Interviewer: How does a nanobody grip a site where exposed strand backbone, greasy side chains and acidic groups lie together? The target is a bacterial protein often found in Actinomycetes, clustered with signal peptidase and/or RNaseHII.

Its sequence is: MSAEDLEKYETEMELSLYREYKDIVGQFSYVVETERRFYLANSVEMMPRNTDGEVYFELRLADAWVWDMYRPARFVKQVRVVTFKDVNIEEVEKPELRLPE

The starting nanobody is: EVQLLESGGGEVQPGGSLRLSCAASGFTFSDSAMSWYRQAPGKQREWVSTIGKIGSTFYAESVKGRFTISRDNAKNTLYLQMSSLRAEDTAVYYCAKSRGGYIYERESSMEYWGQGTLVTVKP

Computed backbone of the complex, before any changes:
Amino acid sequence: MSAEDLEKYETEMELSLYREYKDIVGQFSYVVETERRFYLANSVEMMPRNTDGEVYFELRLADAWVWDMYRPARFVKQVRVVTFKDVNIEEVEKPELRLPE
Amino acid sequence: EVQLLESGGGEVQPGGSLRLSCAASGFTFSDSAMSWYRQAPGKQREWVSTIGKIGSTFYAESVKGRFTISRDNAKNTLYLQMSSLRAEDTAVYYCAKSRGGYIYERESSMEYWGQGTLVTVKP
């Protein structure tokens, strides 16, 4: 397998992941971005910690989805995230779901 | 000019209740996530609660079930309803504005802070 073939294969995996993301993003309440990973989640718990004067956060994400094209299962019940760097958490506006009458 | 003005602090007995308010001006309040922090004498400032622009709420474990954060976008006002107060809740309480709609910001990255209101729970 050539280096060119590997690059094409990874590009197709990345496009497939992006399409999955677009199909599912409306099912989640939060976008969570760390320095290393991007997540969607329906529940976020923030637990501030202090070690030797350094504040860091432990996050528990529940009902989550992980942006990782190499991960065989991207939907997960719970993810624990520990970071000393910025974490961006934004609310996702969901379209209202209406049941037919 | 952005202003955040806290009020509602005071002295209260253990088990009592207080409602804090933070009047906001100088920015589009409805587009911002807002937080409460507190600082007890001799301690680091600590996060208490956050409310997102569309109403999601988050609480520190130490206050969960006793404190309720809320907002009134028509009045540009953030609230913290505190109940079942304990001596360890004694602190100066600060309201804070994060950048944009970000629910979680590191304390050092908070865009604006109020001057604080003192809550004293008598021993």

Designer: We can compare a ranked series of variants. All structures and binding effects here are computed, not measured. Numbering runs sequentially along each chain, without an antibody scheme.

Interviewer: The first step changes CDR3's Tyr104, which grazes target Val87, to Arg. Does the modelled complex tighten or loosen?

Designer: It tightens, and this becomes the running best. Arg104 hydrogen-bonds to target Asn88, probably a better use of the position.

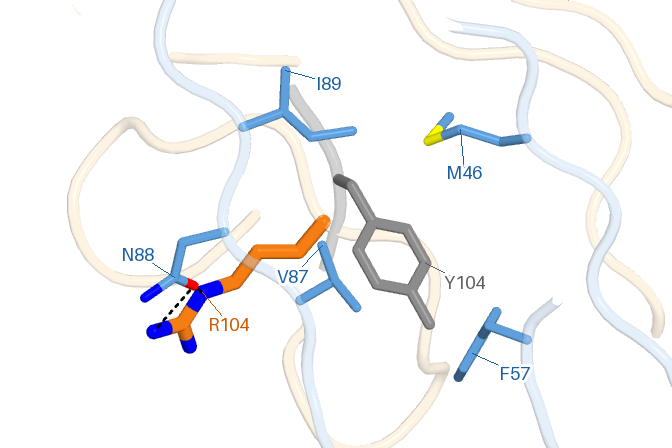
Tyr104 (gray) to Arg (orange), with target residues including Val87 and Asn88 in blue. Each close-up shows one of several predicted models, with close polar atoms joined by dashes; the discussion ignores those that don't recur across predictions.

Interviewer: CDR3's Arg106 pairs with target Asp86, rests on Phe57 and hydrogen-bonds to the Val55 and Phe84 backbones. Which way does predicted affinity move with Arg106 to Glu?

Designer: Downward, with no reliable pose. An acid presumably repels Asp86 and cannot donate those hydrogen bonds.

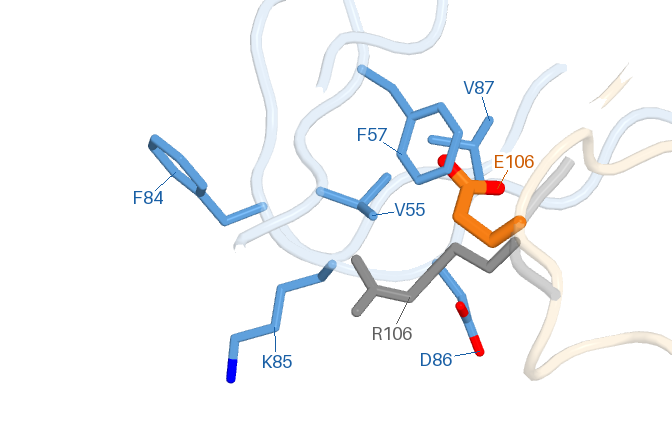
Arg106 to Glu, overlaid on the earlier pose, near target Phe57 and Asp86.

Interviewer: Next come Ser56 to Phe, Arg106 to Gln and Ser109 to Thr. CDR2's Ser56 hydrogen-bonds to target Tyr30 and Glu91, while the other two engage Asp86. What's the predicted effect?

Designer: Strongly negative, and placement is uncertain. Crowding at 56 or lost charge at 106 could contribute.

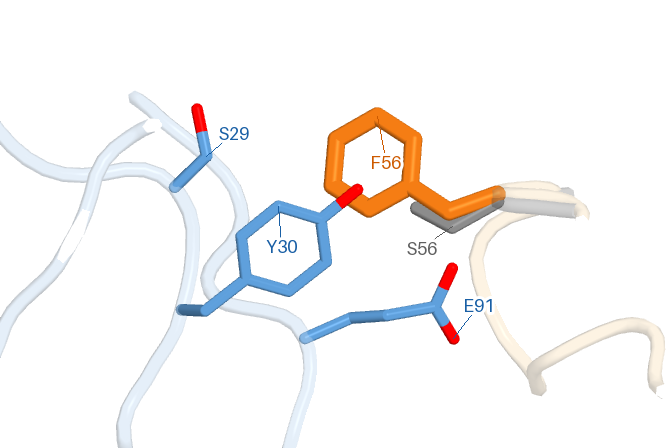
Ser56 to Phe, overlaid on the earlier pose, near target Tyr30 and Glu91.

Interviewer: Now Lys53 to Tyr, Phe58 to Val and Glu105 to Trp. Lys53 makes a backbone hydrogen bond to target Glu91, Phe58 contacts target Tyr30, Val44 and Met46, and Glu105 meets target Met46 and Phe57. Tighter or looser in the model?

Designer: Far looser, without a dependable pose. Valine may leave a gap, but the changes cannot be separated.

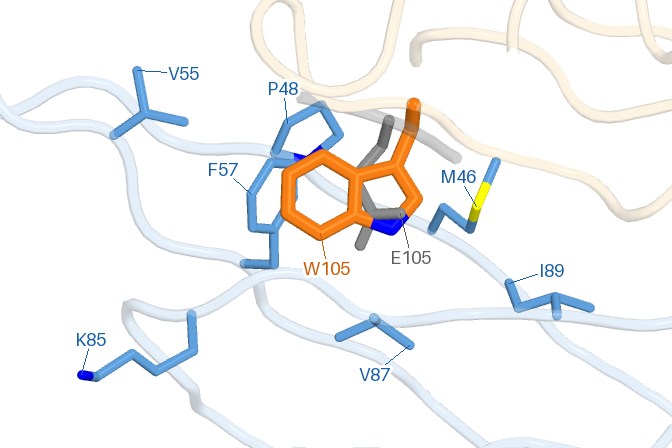
Glu105 to Trp, overlaid on the earlier pose, near target Met46 and Phe57.

Interviewer: Take Ile54 to Gly, Arg99 to Lys and Glu105 to Pro. Ile54 lies against target Glu91 and Glu93, Glu105 against Met46 and Phe57, and Arg99 has no lasting partner. Where does predicted affinity go?

Designer: It roughly stays put, and the running best stands. Gly54 keeps only a backbone bond to Glu91, while Pro105 adds target Val87. Loss and gain may cancel.

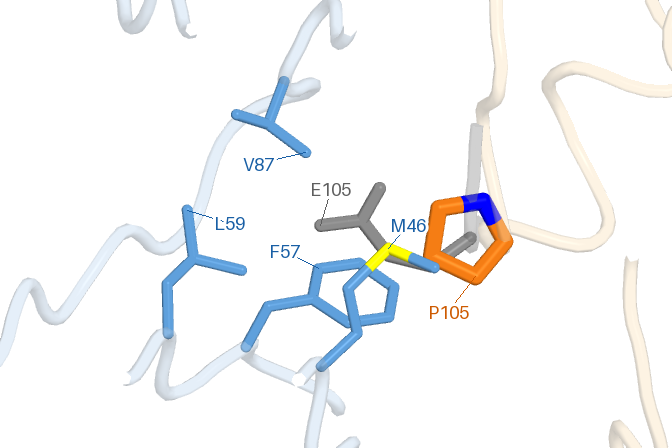
Glu105 to Pro, near target Met46, Phe57 and Val87.

Interviewer: What's the computed effect of Ser56 to Lys, Phe58 to Leu and Ser109 to Lys? The first two old residues share target Tyr30, and Ser109 bonds to Asp86.

Designer: Strongly negative, with no trustworthy pose. Lysine may not fit serine's space at 56, though no change is isolated.

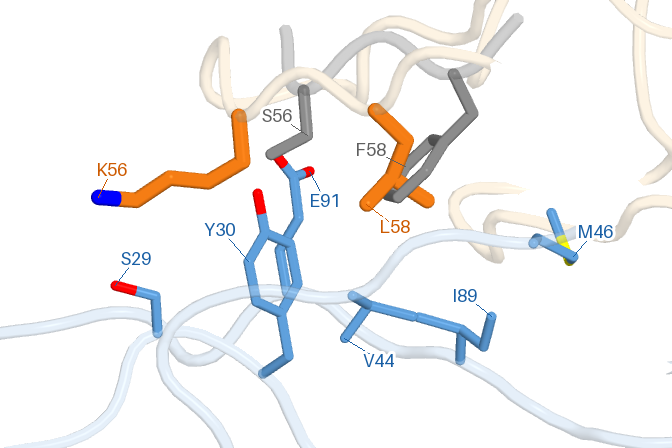
Ser56 to Lys and Phe58 to Leu, near target Tyr30, Val44 and Glu91.

Interviewer: CDR2's Gly52 just brushes target Glu91. Does Gly52 to Met tighten or loosen the modelled complex?

Designer: It loosens it greatly, leaving no clear pose. There is probably no room for a long side chain.

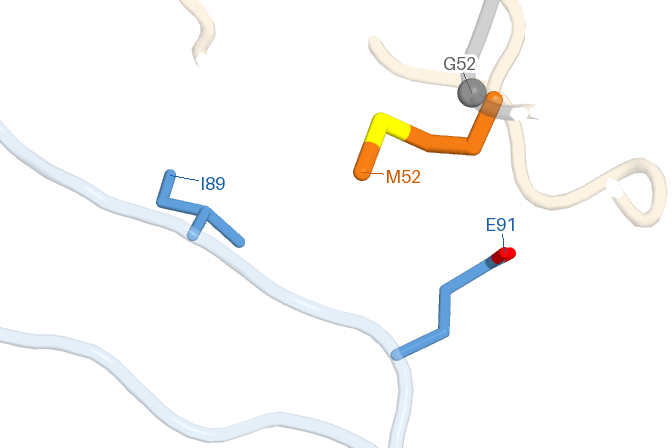
Gly52 to Met, near target Ile89 and Glu91.

Interviewer: Which way does predicted affinity move with Ile54 to Tyr, at the contact with target Glu91 and Glu93?

Designer: Hardly anywhere, so Ile stays. The pose differs, however, with Tyr54 against target Lys22 and Asp23, so this says little about tyrosine at the original site.

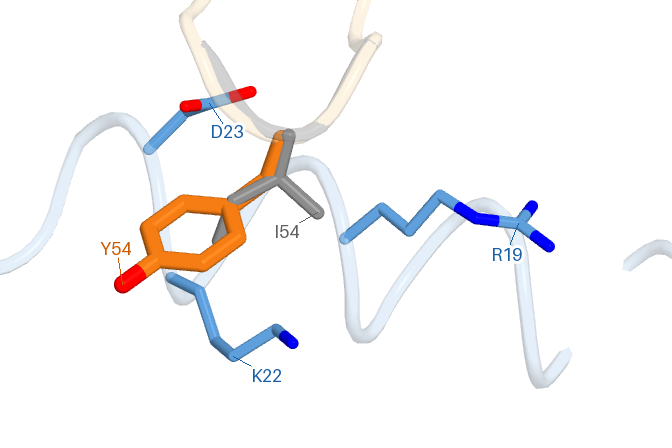
Ile54 to Tyr, with the old binder overlaid on the new pose, near target Lys22 and Asp23.

Interviewer: CDR2's Phe58 covers target Tyr30, Val44 and Met46. What's the predicted effect of Phe58 to Tyr?

Designer: Strongly negative, with placement unresolved. The hydroxyl may be awkward to accommodate in this particular design.

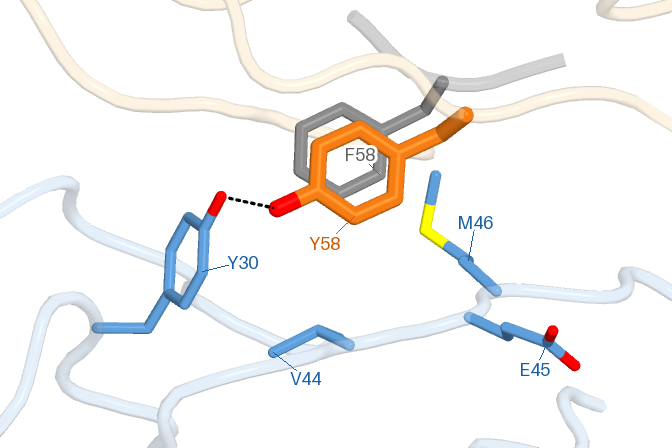
Phe58 to Tyr, near target Tyr30, Val44 and Met46.

Interviewer: Consider Lys53 to Pro, Ser56 to Phe and Ile103 to Glu. Lys53 and Ser56 bond to target Glu91; Ile103 pairs backbones with target Ile89 and touches Met46 and Glu91. Does the modelled complex tighten or loosen?

Designer: It loosens greatly, and no convincing pose emerges. Backbone strain, crowding and a charge beside Glu91 are all plausible causes.

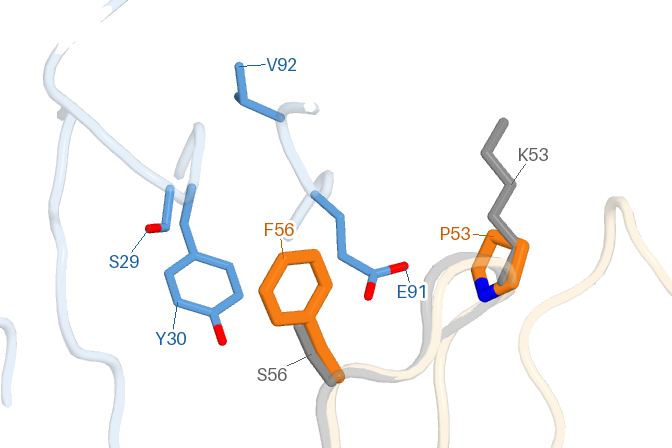
Ser56 to Phe and Lys53 to Pro, overlaid on the earlier pose, near target Tyr30 and Glu91.

Interviewer: Next are Ile54 to Leu, Tyr102 to Lys and Glu105 to Phe. The old residues touch target Glu91 and Glu93, Asn88 and Glu90, and Met46 and Phe57, respectively. Where does predicted affinity go?

Designer: Sharply upward, and all three join the running best. Phe105 spans target Met46, Phe57, Val87 and Ile89, with a backbone bond to Asp86. Leu54 keeps isoleucine's contacts, Lys102 only skims the target, and binder Phe58 trades Tyr30 and Met46 for Ile89. Replacing an acid on a greasy patch likely helps, though this step cannot apportion credit.

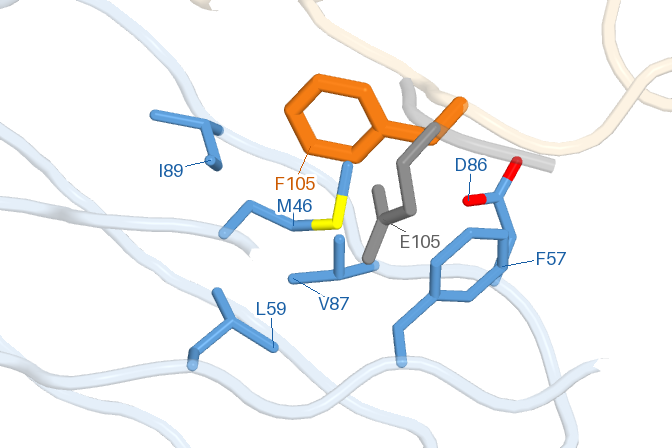
Glu105 to Phe, near target Met46, Phe57, Val87 and Ile89.

Interviewer: On that greasy patch, what's the computed effect of Phe105 to Tyr?

Designer: Negative. Tyr105 keeps most contacts but loses target Val87, suggesting that the hydroxyl suits the patch poorly.

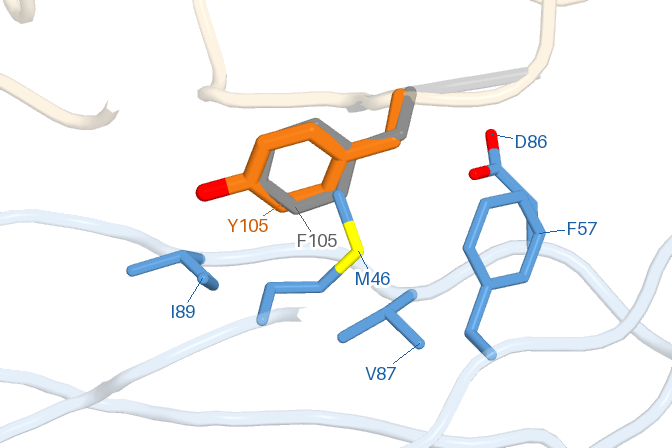
Phe105 to Tyr, near target Met46, Phe57 and Val87.

Interviewer: Does Phe105 to Asn, on the same patch, tighten or loosen the modelled complex?

Designer: It loosens it. Asn105 hydrogen-bonds to the target backbone at Lys85 and Val87 but gives up Met46 and Ile89. Those bonds apparently cannot replace the nonpolar coverage.

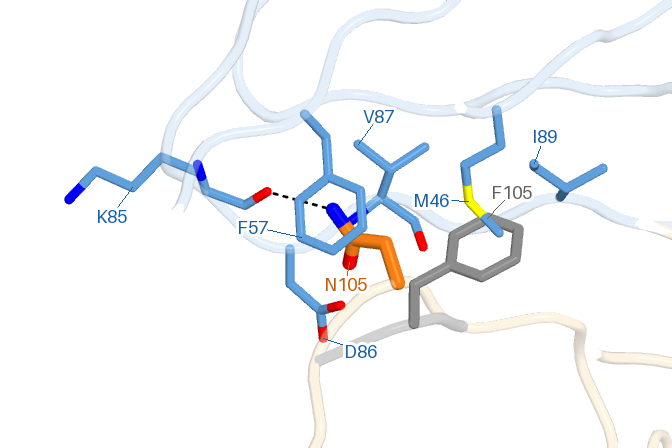
Phe105 to Asn, near target Phe57, Lys85 and Val87.

Interviewer: Now Leu54 to Gly, Phe105 to Pro and Glu107 to Ser. Leu54 meets target Glu91 and Glu93, Phe105 covers the patch, and Glu107 lacks a consistent partner. Which way does predicted affinity move?

Designer: Downward. Gly54 retains only its backbone bond, and Pro105 loses target Ile89 and the bond to Asp86. Reduced packing is a likely cause.

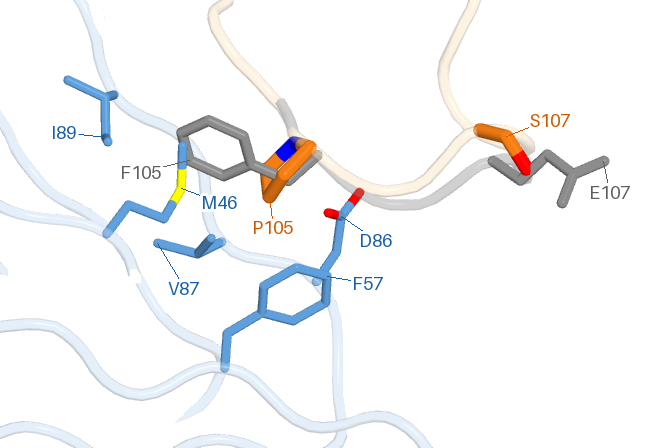
Phe105 to Pro and Glu107 to Ser, near target Phe57, Asp86 and Ile89.

Interviewer: CDR3's Ser109 hydrogen-bonds to target Asp86. What's the predicted effect of Ser109 to Arg?

Designer: About neutral, so Ser stays. Arg109 and Arg106 both form salt bridges with Asp86, but Phe105 and Arg106 lose their backbone bonds to it, perhaps an even trade.

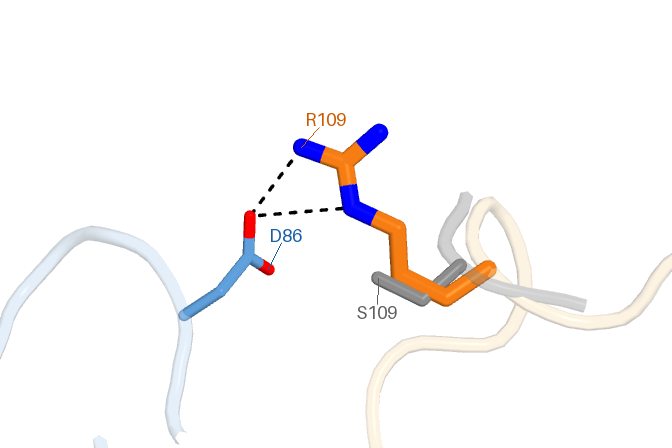
Ser109 to Arg, beside target Asp86.

Interviewer: Take Ser32 to Ala, Phe58 to Tyr and Lys102 to Tyr. CDR1's Ser32 has no stable contact, Phe58 sits on target Val44 and Ile89, and Lys102 skims target Asn88, Ile89 and Glu90. Tighter or looser in the model?

Designer: Neither, appreciably, so none is kept. Tyr58 meets Val44 and Met46, Tyr102 rests on Asn88 and Glu90, and Ser56 loses its bond to target Tyr30. The earlier penalty for Tyr58 seems to depend on context, and the contacts don't explain why.

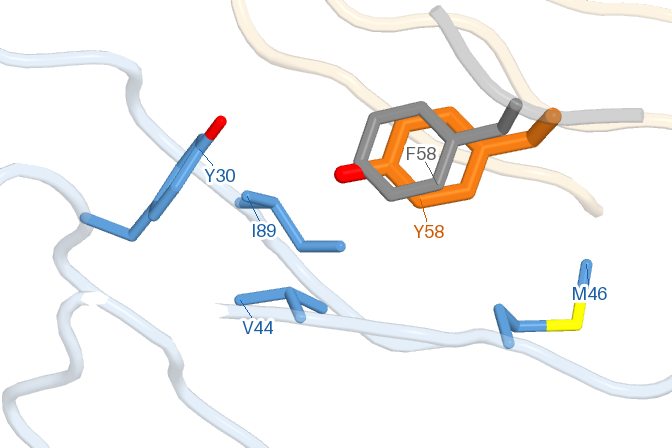
Phe58 to Tyr, near target Tyr30, Val44, Met46 and Ile89.

Interviewer: Which design ranks highest overall?

Designer: The one carrying Ile54 to Leu, Tyr102 to Lys, Tyr104 to Arg and Glu105 to Phe. It is predicted to bind far better than the start, with moderate confidence in the interface.

Its sequence is: EVQLLESGGGEVQPGGSLRLSCAASGFTFSDSAMSWYRQAPGKQREWVSTIGKLGSTFYAESVKGRFTISRDNAKNTLYLQMSSLRAEDTAVYYCAKSRGGKIRFRESSMEYWGQGTLVTVKP

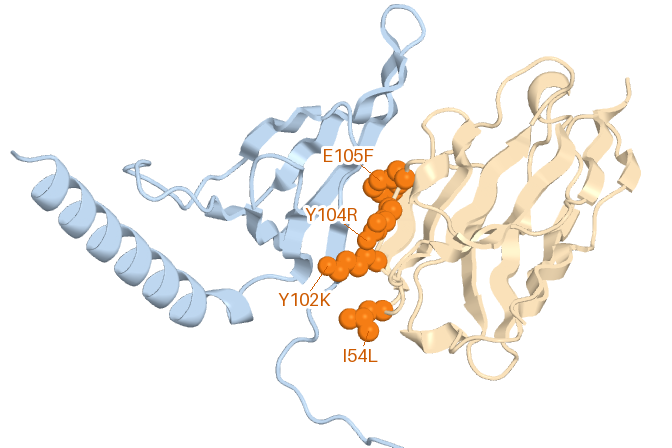
The final complex, with the target pale blue, the binder pale orange and side chains that differ from the start as orange spheres.

Interviewer: What does this target want from a binder?

Designer: The predictions favor backbone hydrogen bonds along a target strand, from binder Ile103 to Ile89 and from CDR2 to Glu91. Beside it, they favor binder Phe105 on the nonpolar patch, Arg104 reaching target Asn88, and Arg106 by target Asp86 and the nearby backbone. In CDR2, they favor tiny Gly52, probably small polar Ser56, and a ring at 58, most safely Phe. Binder positions 54, 102 and 109 appear more forgiving. The things to avoid are an acid at 106, polar groups at 105, and bulk at 52 and probably 56.